Reviewing mutations in an antibody Fv against sex-regulated protein janus-B

The target is sex-regulated protein janus-B: MASLSTIKDVDIDPSGVFKYILIEATDKATRESKMIVRGYGKCPYHADILDSVKEKETKDSKFKCVGGGRINHDNDNKKILVYGYSVGYGKADHQITVDILKKDYPEYKIEFSDEGY

The starting Fv, numbered sequentially along each chain: VH: QVQLQQSGPGLVKPSQTLSLTCGISGDSVTGAGVTWNWLRQSPSRGLEWLGRTVYLVMWNNDYAVSMKSRITINPDTSRNQFSLQLNSVTPEDTAVYYCARQKFNGKTGFFIGIDVWGRGTLVTVSS VL: QSVLTQPPSASGTPGQRVTISCSGSSSNVGKNNVNWYQQVPGKPPKLLIYYNNKRPSGVSDRFSGSKSGTSASLAISGLQSEDEADYYCEAPERKTDGLVFGGGTKLTVL

Predicted structure:
Amino acid sequence: MASLSTIKDVDIDPSGVFKYILIEATDKATRESKMIVRGYGKCPYHADILDSVKEKETKDSKFKCVGGGRINHDNDNKKILVYGYSVGYGKADHQITVDILKKDYPEYKIEFSDEGY
Amino acid sequence: QVQLQQSGPGLVKPSQTLSLTCGISGDSVTGAGVTWNWLRQSPSRGLEWLGRTVYLVMWNNDYAVSMKSRITINPDTSRNQFSLQLNSVTPEDTAVYYCARQKFNGKTGFFIGIDVWGRGTLVTVSS
Amino acid sequence: QSVLTQPPSASGTPGQRVTISCSGSSSNVGKNNVNWYQQVPGKPPKLLIYYNNKRPSGVSDRFSGSKSGTSASLAISGLQSEDEADYYCEAPERKTDGLVFGGGTKLTVL
Repeated sequence: MASLSTIKDVDIDPSGVFKYILIEATDKATRESKMIVRGYGKCPYHADILDSVKEKETKDSKFKCVGGGRINHDNDNKKILVYGYSVGYGKADHQITVDILKKDYPEYKIEFSDEGY
Repeated sequence: QVQLQQSGPGLVKPSQTLSLTCGISGDSVTGAGVTWNWLRQSPSRGLEWLGRTVYLVMWNNDYAVSMKSRITINPDTSRNQFSLQLNSVTPEDTAVYYCARQKFNGKTGFFIGIDVWGRGTLVTVSS
Repeated sequence: QSVLTQPPSASGTPGQRVTISCSGSSSNVGKNNVNWYQQVPGKPPKLLIYYNNKRPSGVSDRFSGSKSGTSASLAISGLQSEDEADYYCEAPERKTDGLVFGGGTKLTVL
């Protein structure tokens, strides 16, 4: 089974403000990798998101959090704002996250902010 | 020079709500590169971090696992302060409570340390 | 019970070098920077060391910090009577997006 191609690039809540992490997913056999975005309001901590991904995704890949933040998903206005950081994992490169999100949400206005630093 | 001024009652009955306020002078509760925290200290448990509020685009809160069902931290921009509410207290909540400022590096997201502390408020939970 | 482990006490005589250990786990000390605080009785804690080994302005260079793996150490050289205090280590915790502290070390200057 081709493990990286079976892993979605984006899985985030359909609306709201929630924590997110940027993950490097690496195929254990081929050593190929890609960046994926995950974020859920049900996860109060960034580590909960990583645990959920490790539990639900294929064991043929490993998952490394390379930083975190928050997403404001305004579905009604087709806007996504990516911002913030993770205390324990550091600030994600939000430009990477925005580039990934644009592929799944081509009609959205998608931006990031480093404001408040 | 940044200073933190704590206020609130020192005696609270079991099952009631503990409420404390921290006034800020020399800085802004919406200031860049800082988070606003509550901690407590007791002889039996030492120092415990309870939670934080921070303005990053909007208000963001984080709470300790043990506290998240009972705790609320609220900023007040008009008074330049932030508050702690801890519901359903028991004698185990008896401690000295501190408000504190923690700085962080905005480029990396890593914290620099808690560089300003309030003087502390002893709160006793007793009938 | 503290998340980070420190010895409950330490002692030395004036002029000596004393070290205080702090043991954590991969999710806190192992992956994050360690801070140290000094607390004189009756006062709030004071930031002594941040980023494992950096001193804030106004902190004597007699205080130094280091980290290796999941352990950190505070060293006090040229021990003086005013160094008698409680010392706490602290680190960010990945599991909770929060901060975890050591139980504290009471330093006595003999």

All structures and binding outcomes here are computed predictions, not measurements.

For the first candidate, heavy G33P/light R94Y, predicted affinity declines sharply. Light Arg94 in CDR-L3 lies against target Gly88 and Tyr89 and hydrogen-bonds to the Gly88 backbone. Tyrosine reaches target Ala47 but gives up that bond. With proline in CDR-H1, heavy residues 33 and 56 both lose touch with target Tyr117. Either mutation could be responsible. The starting design remains the parent, the best so far and the base for the next candidate.

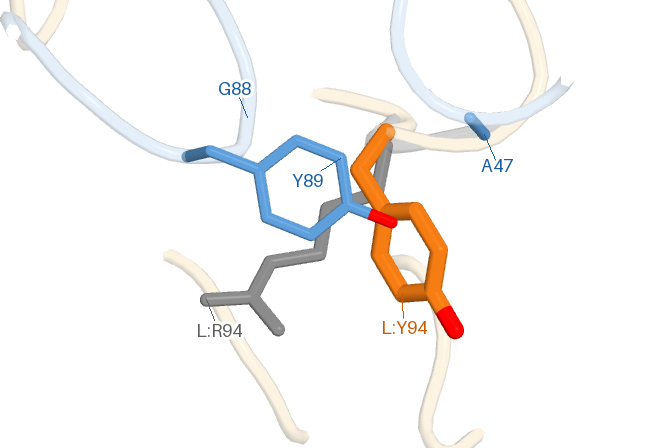
Light R94Y beside target Ala47, Gly88 and Tyr89, with the old side chain gray, the new one orange and target residues blue. Each close-up shows one of several predicted models, with close polar atoms joined by dashes; the text follows the consensus of the predictions, so the two can differ.

Heavy V57P with light N32F/R94Q is predicted to make a poorer binder than the parent. Light Gln94 preserves the bond to target Gly88, light Phe32 settles against the same glycine, and heavy Pro57 adds target Ser113. However, heavy Thr108 loses its backbone pairing with target Lys91, which may outweigh the gains. The mutations are dropped.

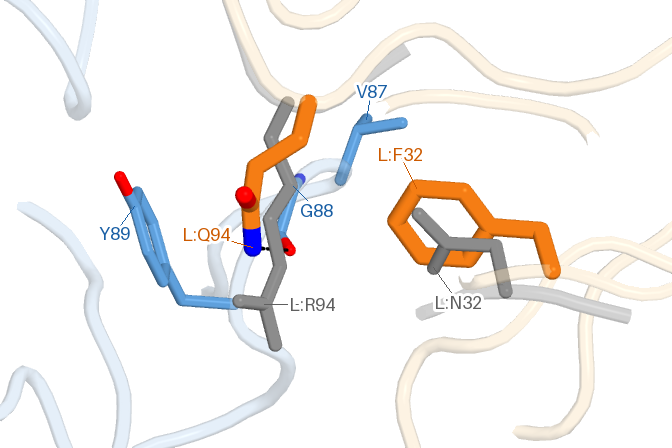
Light N32F/R94Q beside target Val87, Gly88 and Tyr89.

Light R94L/T96H/D97G leaves the modelled hold on the target far looser. Light Asp97 forms a salt bridge with target Lys19 and hydrogen-bonds to the side chain and backbone of target His46, and glycine retains none of this. Light Leu94 also forfeits the bond to target Gly88, while heavy Asn61 and Tyr63 lose their backbone bonds to the target. Light His96 resting on target Tyr45 seems poor compensation, and the parent stands.

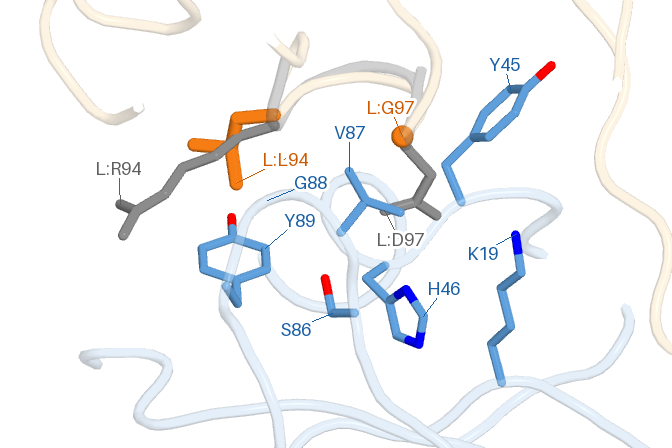
Light R94L/D97G with target Lys19, Tyr45, His46, Gly88 and Tyr89.

Predicted binding after heavy F104M/light N32L is stronger. In CDR-H3, methionine covers target Tyr85 and Tyr117 much as phenylalanine does. In CDR-L1, leucine sits against target Gly88, which asparagine only grazes, and heavy Val57 picks up target Leu81. Closer nonpolar packing may explain the gain, though neither mutation is isolated. This candidate becomes the parent.

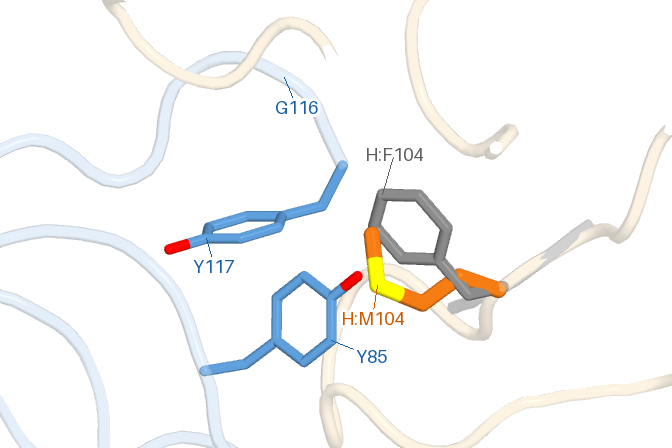
Heavy F104M beside target Tyr85, Gly116 and Tyr117.

The affinity prediction for heavy V57Y/light R94S is a decline from the parent. Heavy Tyr57 trades target Tyr83 for Ser113. The short light Ser94 loses both the bond to target Gly88 and the contact with target Tyr89. Light Lys31 now touches those residues, apparently without making up the difference, so neither mutation is kept.

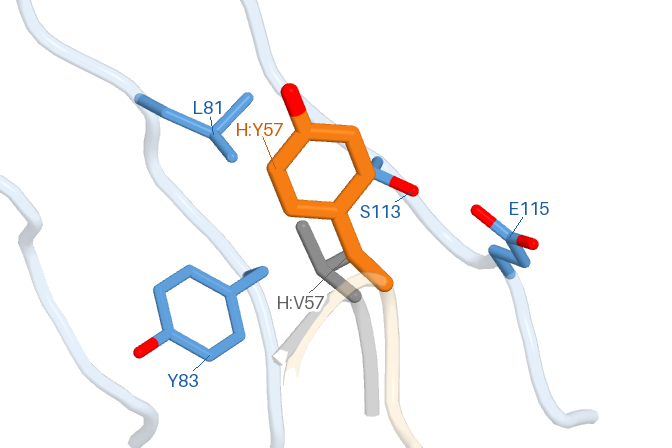
Heavy V57Y among target Leu81, Tyr83, Ser113 and Glu115.

The next candidate carries heavy F110T/light P92Q, and modelled binding holds steady. Removing the heavy Phe110 ring vacates target Tyr89 and Gly90, while light Gln92 turns a marginal contact with target Val87 into packing and a hydrogen bond to its backbone. The loss and the gain may cancel. The parent is unchanged.

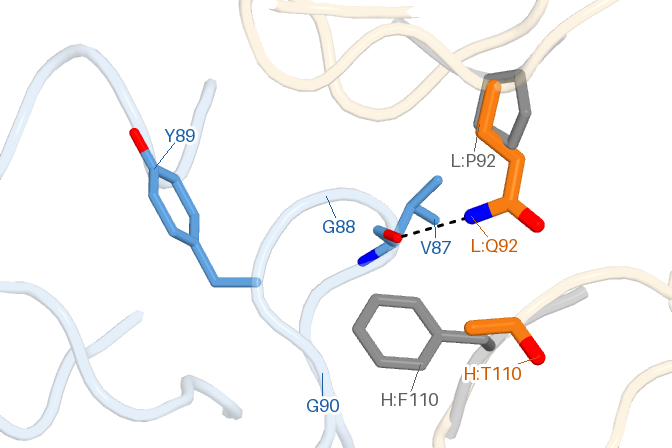
Heavy F110T/light P92Q along target Val87 to Gly90.

For heavy M58Q/N60D with light V29I, predicted affinity improves. In CDR-H2, heavy Asn60 already hydrogen-bonds to target Arg70 and Tyr83; aspartate keeps the tyrosine bond and meets the arginine with a salt bridge. Heavy Gln58 gives up methionine's contact with target Val17 but hydrogen-bonds to target Asn72. Light residue 29 makes no lasting target contact in either form. Better polar matching to the target's strands is the likely cause, and all three mutations pass into the new parent.

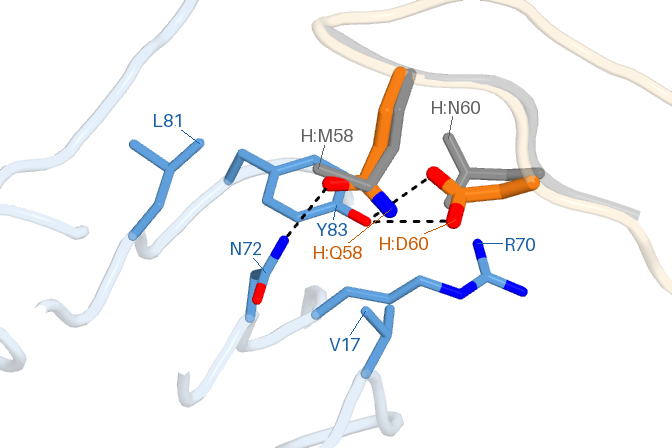
Heavy M58Q/N60D with target Val17, Arg70, Asn72 and Tyr83.

Heavy A32Y/L56K is expected to bind less well than the parent. Heavy Leu56 nestles among target Tyr83, Tyr85, Gly116 and Tyr117; lysine brings a charge there, gaining Gly84 but losing Tyr83 and Gly116. Heavy Tyr32 reaches nothing beyond alanine's partner, target Gly116, and neighboring heavy Gly33 loses its backbone bond to that residue. Either the charge or the bulk may be at fault, and both mutations are discarded.

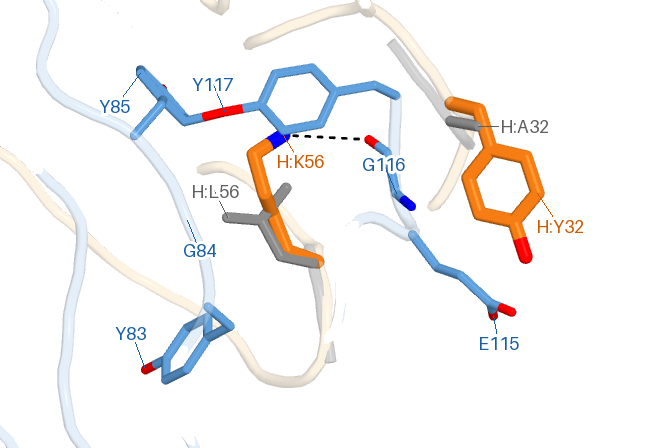
Heavy A32Y/L56K beside target Tyr83, Tyr85, Gly116 and Tyr117.

Heavy Q58M/D60Q loosens the computed hold on the target. Methionine cannot replace the hydrogen bond to target Asn72, and neutral glutamine bonds to target Arg70 without a salt bridge and loses the bond to target Tyr83. Backbone bonds from heavy Tyr63 and Val65 to target Tyr45 also disappear. This supports the value of heavy Gln58 and Asp60 as a pair, and the parent keeps them.

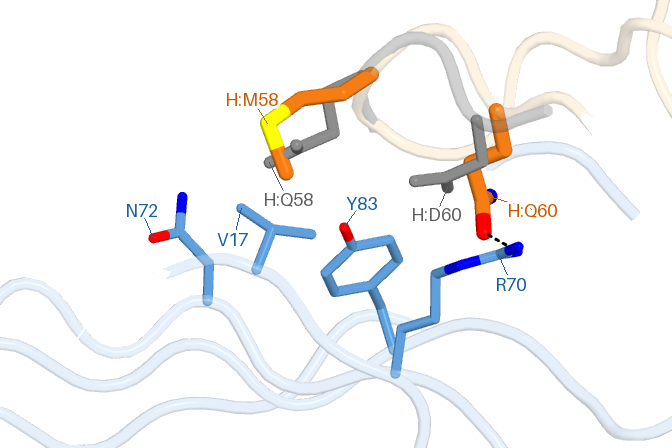
Heavy Q58M/D60Q with target Val17, Arg70, Asn72 and Tyr83.

Predicted binding after heavy F110I with light T96V/G98L is much weaker. Heavy Ile110 abandons target Tyr89 and Gly90, light Val96 closes on target Tyr45, and light Leu98 only brushes the target. Threonine at heavy 110 loses the same contacts at no net cost, but light Gln92 may compensate there. Replacing light Gly98 could also strain CDR-L3; the contacts do not settle the matter. The parent stays.

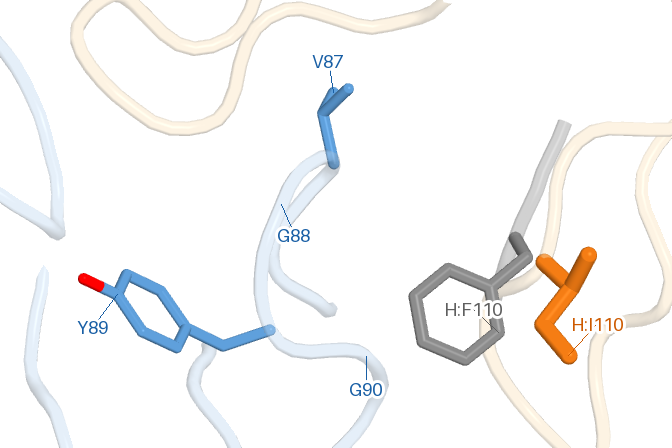
Heavy F110I beside target Val87 to Gly90.

The affinity prediction for heavy D60Y/N61Q with light D97Q is a steep decline. The salt bridges from heavy 60 to target Arg70 and from light 97 to target Lys19 vanish, although both new side chains still touch the target. Light Gln97 also loses the bond to the target His46 backbone, and heavy Gln61 disengages from target Arg70. Neutral residues appear to be poor substitutes for these acids, and nothing is carried forward.

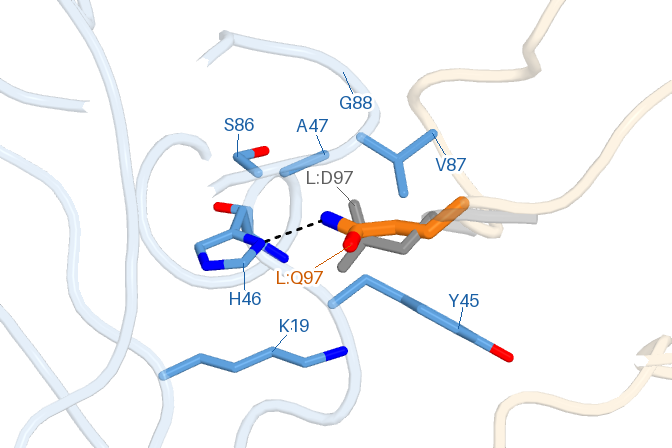
Light D97Q with target Lys19, Tyr45, His46 and Val87.

With heavy A32S/light R94Q, modelled binding stays about level. Heavy Ser32 touches target Gly116 as alanine does, and light Gln94 reproduces arginine's packing and its bond to the target Gly88 backbone. Light 94 therefore seems to need a long hydrogen-bond donor more than a charge, which points to heavy V57P or light N32F as the liability in the earlier R94Q candidate. The parent is retained.

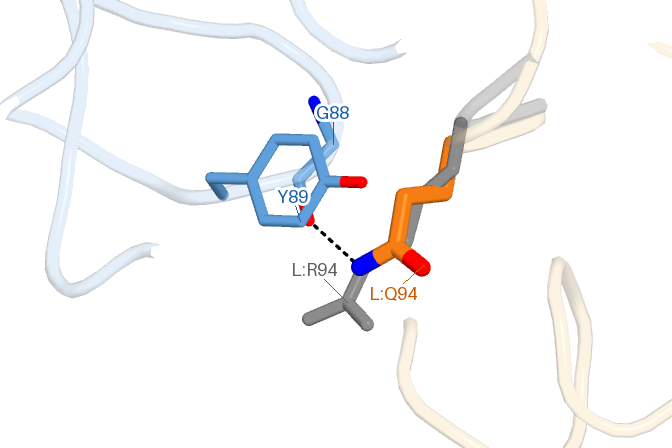
Light R94Q beside target Gly88 and Tyr89.

Heavy L56Y/D60E is predicted to make a far poorer binder than the parent. Heavy Glu60 preserves the salt bridge to target Arg70 and the bond to target Tyr83. Heavy Tyr56 gains target Gly84 and Glu115 but loses Tyr117, and heavy Val65 loses its bond to target Tyr45. The larger side chains may shift the fit, but the contacts do not explain so large a drop. Neither is kept.

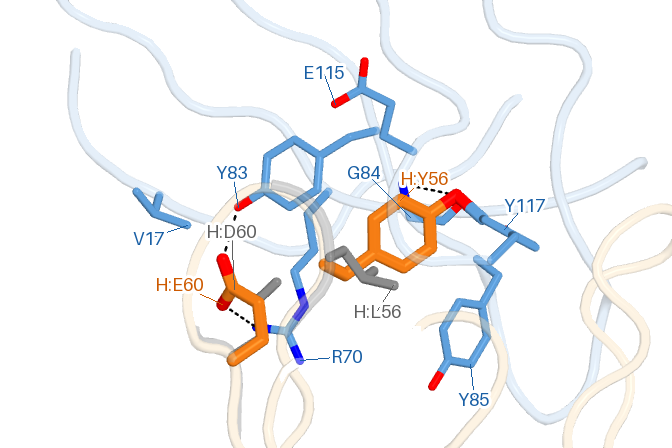
Heavy L56Y/D60E with target Arg70, Tyr83, Tyr85, Glu115 and Tyr117.

Computed binding after heavy M104F/F111P is stronger. The restored heavy Phe104 covers target Tyr85 and Tyr117 as methionine does, while heavy Pro111 keeps target Val87 and releases Tyr85. No new contact accounts for the gain. Proline may steady CDR-H3, though its effect cannot be separated from the reversion. Both mutations are kept.

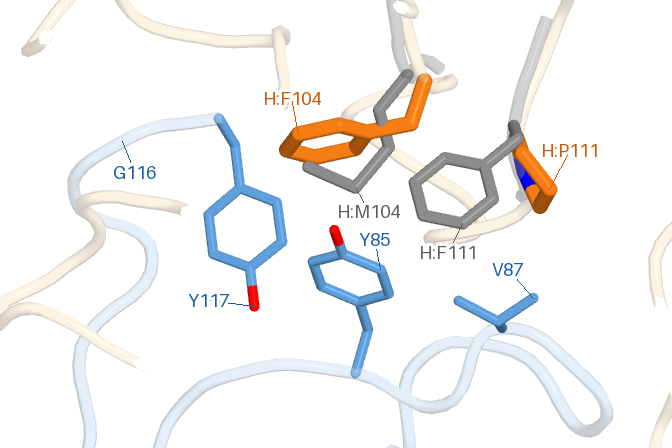
Heavy M104F/F111P beside target Tyr85, Val87 and Tyr117.

This candidate is the best overall, with a confidently modelled interface and far better predicted binding than the start. It carries heavy M58Q/N60D/F111P and light V29I/N32L.

The final Fv: VH: QVQLQQSGPGLVKPSQTLSLTCGISGDSVTGAGVTWNWLRQSPSRGLEWLGRTVYLVQWDNDYAVSMKSRITINPDTSRNQFSLQLNSVTPEDTAVYYCARQKFNGKTGFPIGIDVWGRGTLVTVSS VL: QSVLTQPPSASGTPGQRVTISCSGSSSNIGKLNVNWYQQVPGKPPKLLIYYNNKRPSGVSDRFSGSKSGTSASLAISGLQSEDEADYYCEAPERKTDGLVFGGGTKLTVL

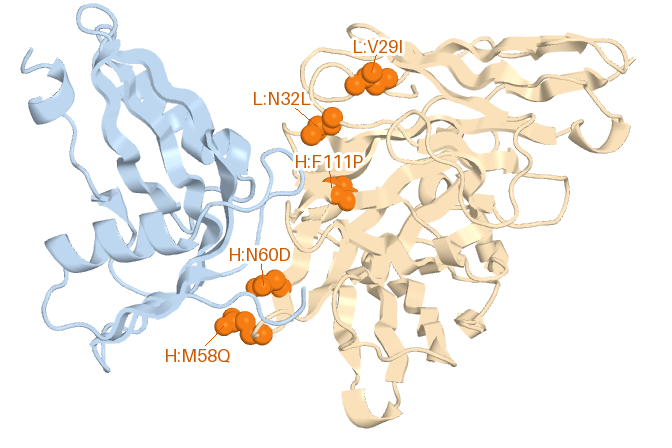
The final complex, with the target pale blue, the binder pale orange and side chains that differ from the start as orange spheres.

The predictions favor acids facing target Lys19 and Arg70, supplied by light Asp97, heavy Asp60 and the framework's heavy Asp62, with an amide at heavy 58 for target Asn72. Against the target's Tyr83, Tyr85, Gly116 and Tyr117, they favor a small residue at heavy 32, aliphatic heavy Leu56 and Val57, and a hydrophobic heavy 104. Along the target loop from Val87 to Lys91, they favor arginine or glutamine at light 94, leucine at light 32 and proline at heavy 111, with heavy Phe110 best kept unless another contact replaces it.

They disfavor candidates that neutralize heavy 60 or light 97, lose the bond to the target Gly88 backbone, enlarge heavy 32, 56 or 57, or replace heavy Gly33 or light Gly98. Because every candidate combines mutations, these preferences at single positions remain inferences.